# Reading the interface between a minibinder and an XRE family regulator

An aspartate on a surface loop, ringed by binder side chains, is the landmark of this site. It belongs to our target, an XRE family transcriptional regulator from Corynebacterium.

Target sequence: MGKTSVENFDAGKFRQIREAAGLSVTDLAKQSGISRGAISQWENGISTPSVARLTAVLAVLDSHASEVLDVVPTDFDLRTLRILSGLTRSDVATFLKLSESGWGDIERGTTPLSVARIEPLSKLLGTDQTTIVRAAQRTIDNNR

Starting binder, 67 residues: SELERQLAATKRQIKATQAAKREHQRQLRAGIGGSPEELKAIIAGHSETIRALKRKAALLEIKIAAQ

The structures and effects on binding described here are computed estimates, not laboratory measurements.

The aspartate is the target's Asp62. It meets Lys21 on the binder's first helix and Ser47, Ile50 and Arg51 on the second, which continues toward the target's Leu84, Phe76 and Pro73. Every mutation is in the binder, and each variant is compared with the baseline, the best design so far.

## The second helix, from Asp62 to Phe76 of the target

R55Q replaces an arginine that only brushes the target's His64, Leu84 and Ser85. The variant complex is predicted to hold together far less tightly than the baseline. No reliable binding arrangement emerges, so the arginine's length or charge may matter more than its faint contacts suggest.

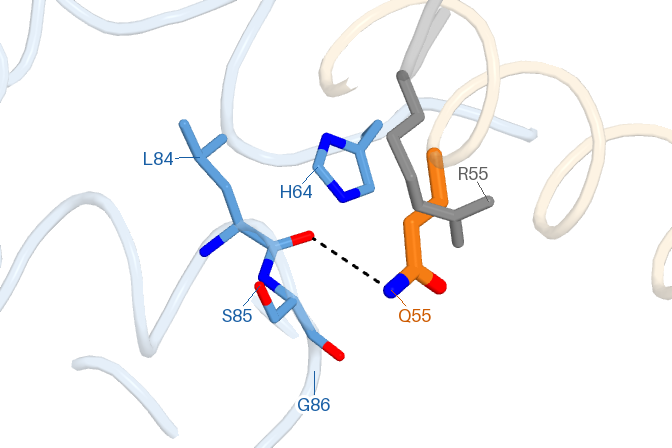
R55Q near the target's His64, Leu84 and Ser85, with the old side chain gray, the new one orange and target residues blue. In every panel, a dashed line is a polar contact in that particular model; the discussion ignores those that don't recur across predictions.

I62A trims an isoleucine that rests against the target's Phe76 and Leu84. With it introduced, predicted affinity falls sharply. The binder finds no definite placement, plausibly because a lone methyl group leaves this hydrophobic surface uncovered.

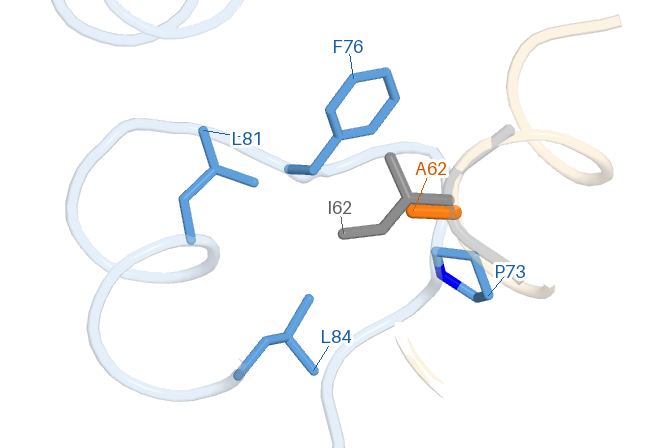
I62A, overlaid on the baseline, near the target's Phe76 and Leu84.

R55M returns to the arginine grazing the target's His64, Leu84 and Ser85. Once it is introduced, the design is expected to be a much weaker binder. Its position on the target becomes uncertain. Methionine is long and flexible, so the missing feature may be arginine's charged, hydrogen-bonding tip.

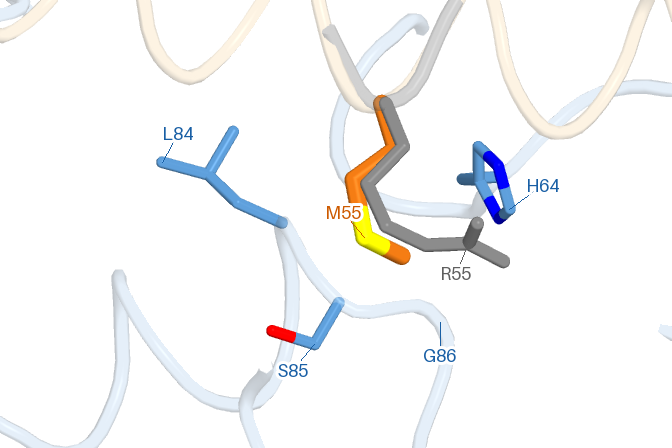
R55M, overlaid on the baseline, near the target's His64, Leu84 and Ser85.

R51N shortens an arginine that forms a salt bridge with the target's Asp62 and a backbone hydrogen bond with its His64. This variant is predicted to engage the target far less strongly. No clear complex forms, perhaps because asparagine has neither the reach nor the charge to partner the aspartate.

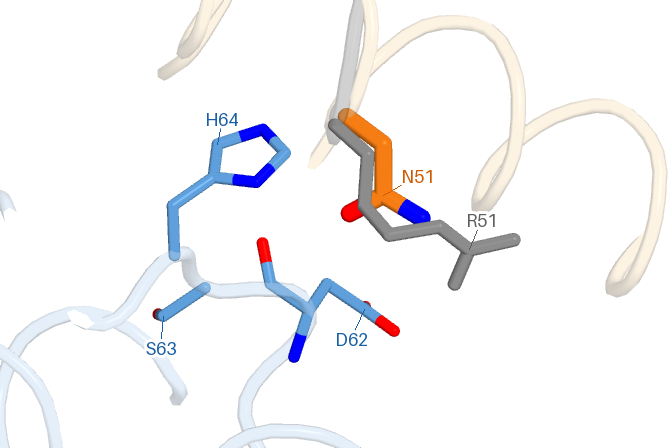
R51N, overlaid on the baseline, near the target's Asp62, Ser63 and His64.

L59F enlarges a leucine that has no lasting contact with the target. The predicted outcome is a gain of affinity, and this variant becomes the baseline. The new ring lies against the target's Leu84 and Thr127, probably covering surface that leucine misses.

Neighboring contacts shift too. The binder's Arg51 trades its hydrogen bond with the target's His64 for one to the Ala59 backbone, and binder Arg55 gains one to the target's Leu125 backbone. Binder Lys54 releases target Ser63, and binder Ala58 leaves target Leu84.

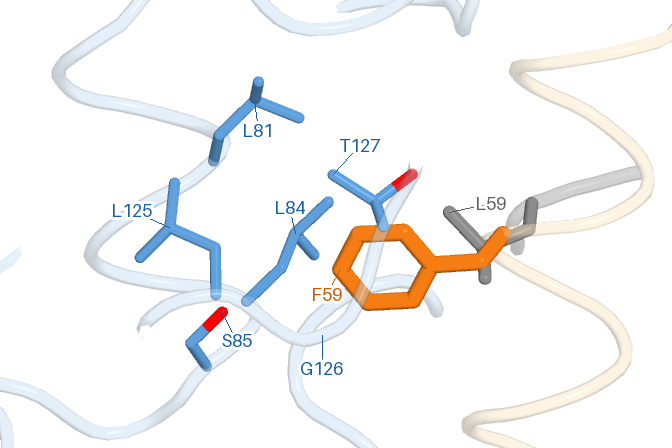
L59F near the target's Leu81, Leu84, Leu125 and Thr127.

I62T changes the isoleucine now resting on the target's Phe76. The complex is predicted to be far looser than the baseline, and it has no dependable structure. Threonine keeps the branching but is smaller and polar, likely a poor match for an aromatic face.

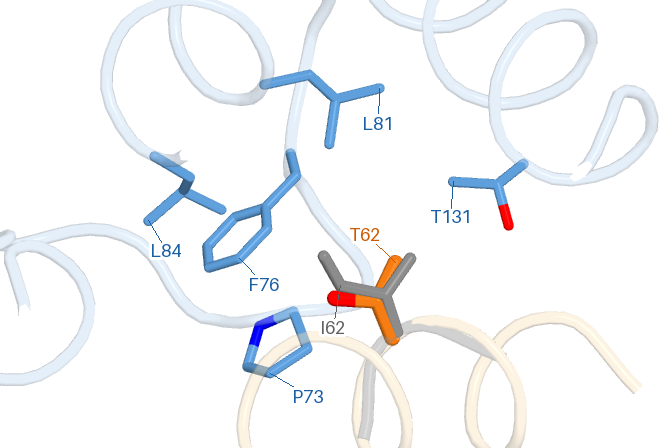
I62T, overlaid on the baseline, near the target's Pro73, Phe76 and Leu84.

R55T removes the arginine that now lies along the target's His64 and hydrogen-bonds to its Leu125 backbone. With this mutation, computed affinity drops steeply, and the binding geometry is unresolved. Threonine is presumably too short to reach that backbone; like glutamine and methionine, it also lacks the charge.

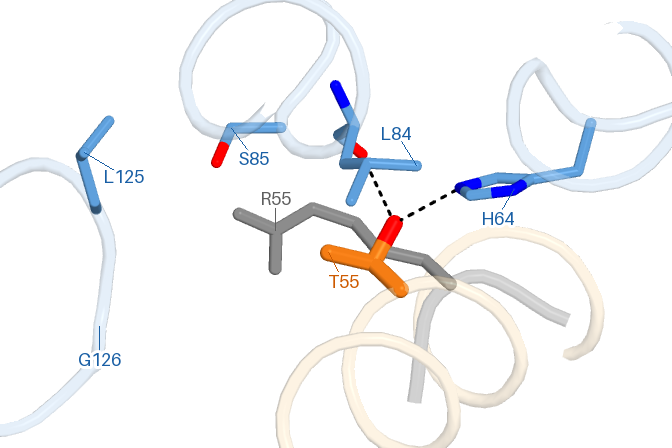
R55T near the target's His64, Leu125 and Gly126.

R51N comes up again, now that the arginine touches the target's Ala59 and Asp62 and hydrogen-bonds to the Ala59 backbone. The design is predicted to become a much weaker binder, with no settled placement. A long hydrogen-bond donor seems useful in either arrangement.

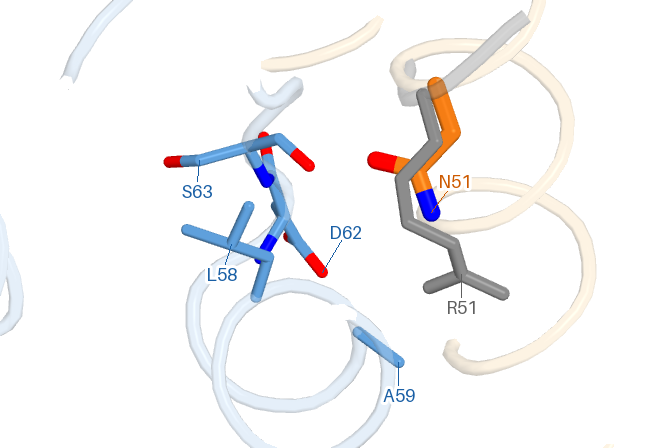
R51N, overlaid on the baseline, near the target's Ala59 and Asp62.

F59I replaces the ring lying against the target's Leu84 and Thr127. The variant is expected to engage the target far less strongly, and it yields no trustworthy complex. Since leucine also trails phenylalanine here, ring size and shape probably matter beyond simple hydrophobicity.

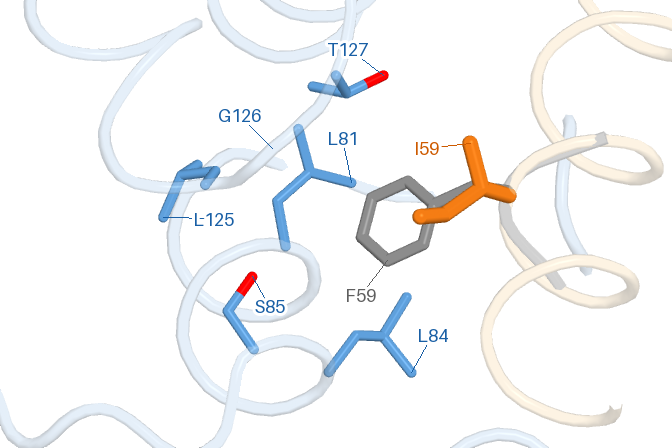
F59I, overlaid on the baseline, near the target's Leu81, Leu84 and Thr127.

## The first helix and the Asp62 loop

Q25L changes a first-helix glutamine that makes no consistent contact with the target. The prediction is a large loss of affinity, with no convincing docked arrangement. The contacts do not explain this result.

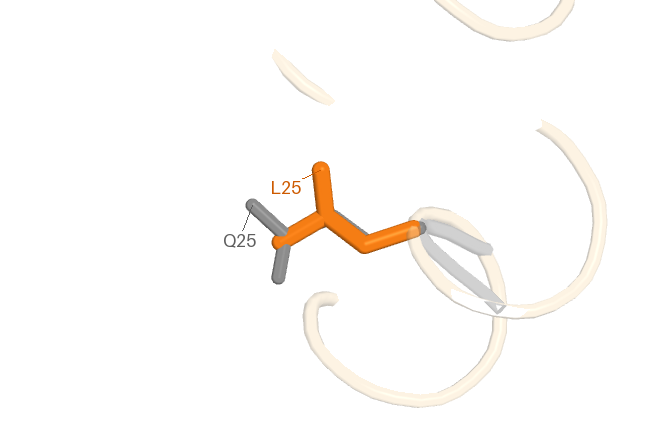
Q25L, overlaid on the baseline, with no target residue close enough to draw.

R51F puts a ring in place of the arginine that meets the target's Ala59 and Asp62. This complex is predicted to be far less tight than the baseline. The ring turns to the target's His64, as does binder Lys54, while binder Ile50 loses target Asp62 and binder Ala65 loses target Thr74. Bulk apparently cannot replace arginine's polar interactions.

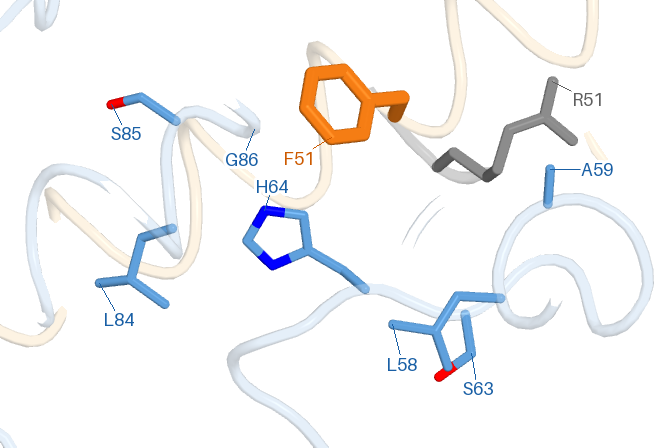
R51F near the target's Ala59, Ser63 and His64.

## Around the target's Pro73 and Ser66

A65E enlarges an alanine that sits against the target's Pro73 and Thr74. With it in place, predicted affinity falls a long way, and the binder has no well-defined position. A larger, charged side chain may not fit where the helix runs so close to the loop.

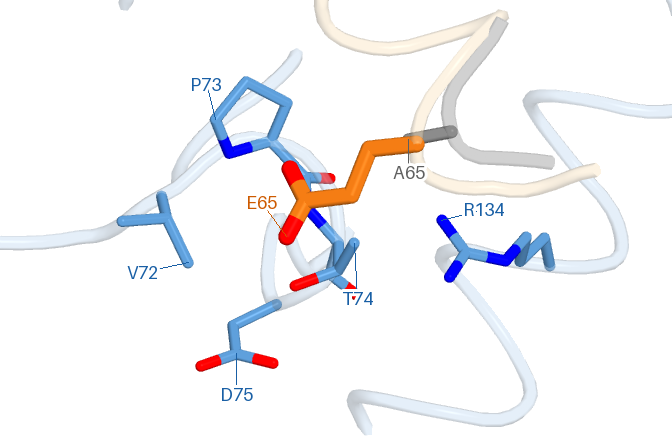
A65E, overlaid on the baseline, near the target's Pro73, Thr74 and Asp75.

A58S adds a hydroxyl to an alanine that just skims the target's His64 and Ser66. The design is expected to become a much weaker binder. Serine makes only glancing contact with those residues and the target's Phe76 and Leu84. An unpartnered hydroxyl near hydrophobic surface could be costly, though the contacts hardly explain so large a drop.

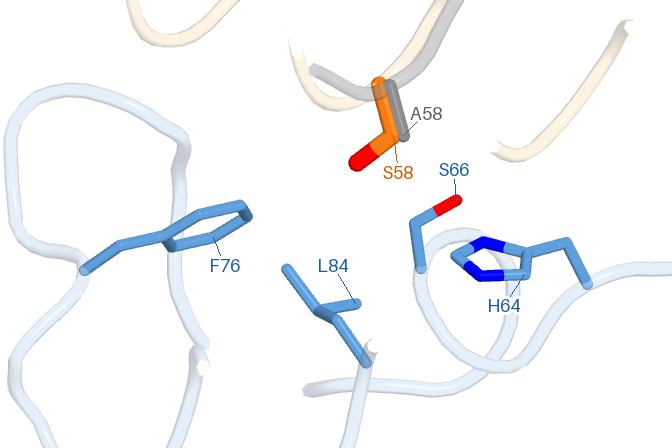
A58S near the target's His64, Ser66, Phe76 and Leu84.

A58F puts a ring on that same alanine, with its faint contacts to the target's His64 and Ser66. The variant is predicted to engage the target more strongly and becomes the baseline, carrying L59F with it. The ring nestles among the target's Ser66, Val71, Pro73 and Leu84, apparently filling a hollow that alanine and serine leave open. Binder Ile62 also gains contact with target Pro73 and a backbone hydrogen bond with target Arg134.

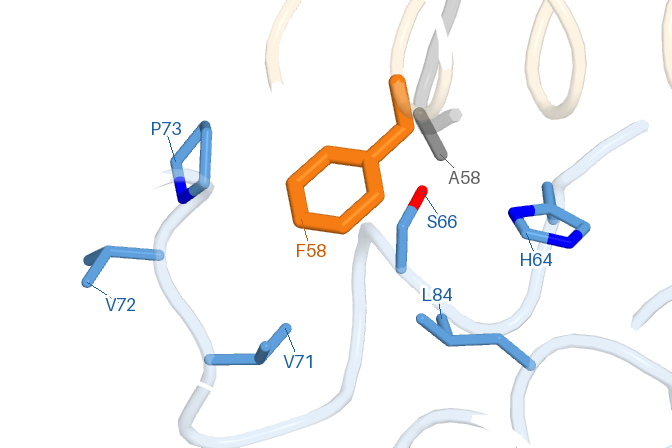
A58F near the target's Ser66, Val71, Pro73 and Leu84.

E61P replaces a glutamate that leans on the target's Pro73. The computed outcome is a large loss of affinity, and the new proline scarcely reaches Pro73. Binder Arg55 and Phe58 pick up the target's Gly126 backbone and Phe76, respectively, but binder Phe59 loses target Thr127, and binder Ile62 loses target Thr131 and Arg134. Proline lacks the backbone NH that a helix needs, so it probably distorts this stretch.

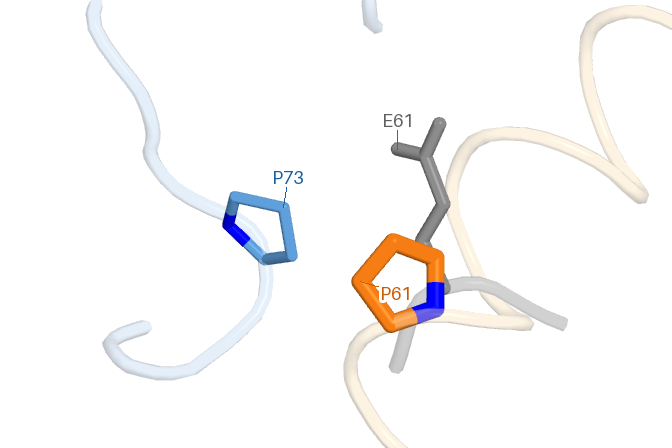
E61P beside the target's Pro73.

I62L reshapes the isoleucine touching the target's Pro73, Phe76 and Thr131, whose backbone hydrogen-bonds with target Arg134. The complex is predicted to be much less tight than the baseline. Leucine keeps only Pro73 and Phe76. Binder Phe58 slips from the target's Val71 and Pro73 toward His64, and binder Glu61 loses Pro73 too. Because the two side chains are isomers, the branch position seems to matter as well as size.

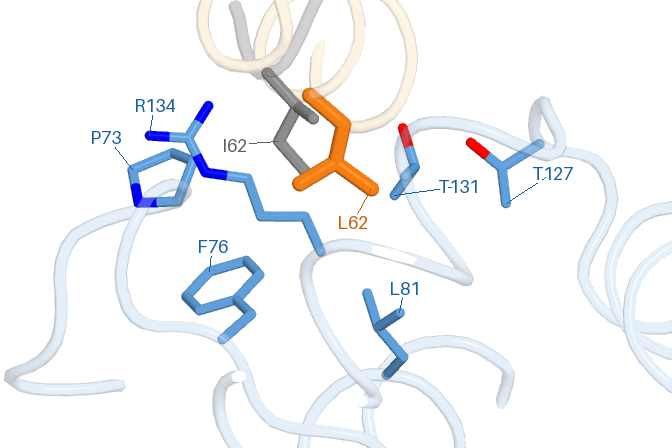
I62L near the target's Pro73, Phe76, Thr131 and Arg134.

## Charged side chains facing the target's Glu67 and Pro73

K54G removes a lysine that forms a salt bridge with the target's Glu67 and a hydrogen bond to its Asp62 backbone. With it introduced, predicted affinity plunges, and no credible complex remains. Glycine erases both interactions and tends to loosen helices; either effect could contribute.

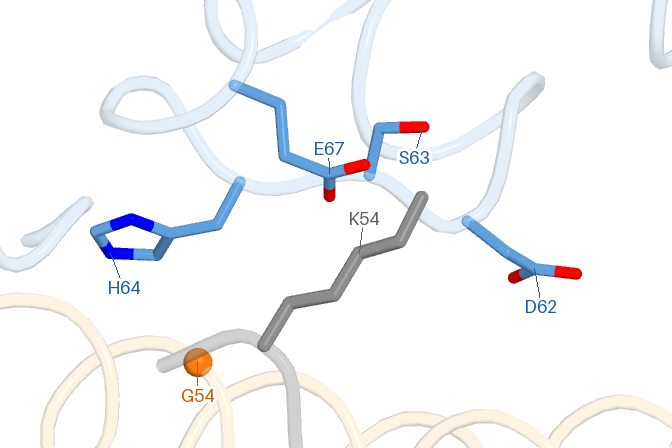
K54G near the target's Asp62, His64 and Glu67.

E61R reverses the charge of the glutamate leaning on the target's Pro73. The design is expected to be neither appreciably tighter nor weaker, so the baseline stands. Arginine also rests on Pro73, suggesting that this contact uses the side chain's hydrocarbon stem regardless of charge.

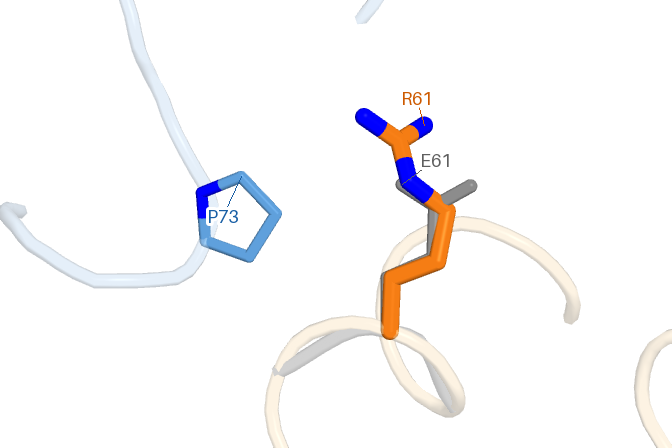
E61R beside the target's Pro73.

## The whole interface

The best design is A58F+L59F, with a confidently modelled interface and far higher predicted affinity than the start.

Final sequence: SELERQLAATKRQIKATQAAKREHQRQLRAGIGGSPEELKAIIAGHSETIRALKRKAFFLEIKIAAQ

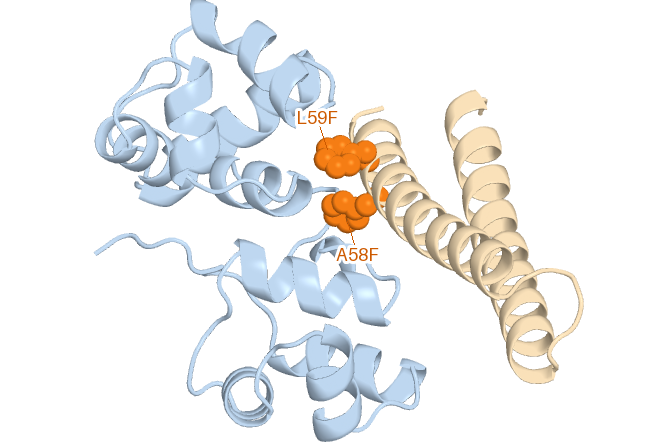
The final complex, with the target pale blue, the binder pale orange and the mutated side chains as orange spheres.

The predictions favor a continuous second helix that pairs a hydrophobic patch with long, positive side chains. Phenylalanine suits binder position 58, among the target's Ser66, Val71, Pro73 and Leu84, and position 59, against its Leu81, Leu84 and Thr127. Position 62, over the target's Phe76, prefers isoleucine to alanine, threonine or even leucine.

On the polar side, they favor binder Arg51 at the target's Ala59 and Asp62, binder Lys54 at its Glu67, and binder Arg55 at its Leu125 backbone. The binder's Lys21, Ser47 and Ile50 also surround the target's Asp62, but their importance is untested.

Binder position 65 appears to want a small side chain, while position 61 accepts either charge. The predictions argue against shortening or neutralizing the basic residues, adding polar groups to the hydrophobic patch, or putting proline or glycine in the contact helix. They also favor keeping binder Gln25, a reminder that a residue without lasting contacts is not necessarily free to change.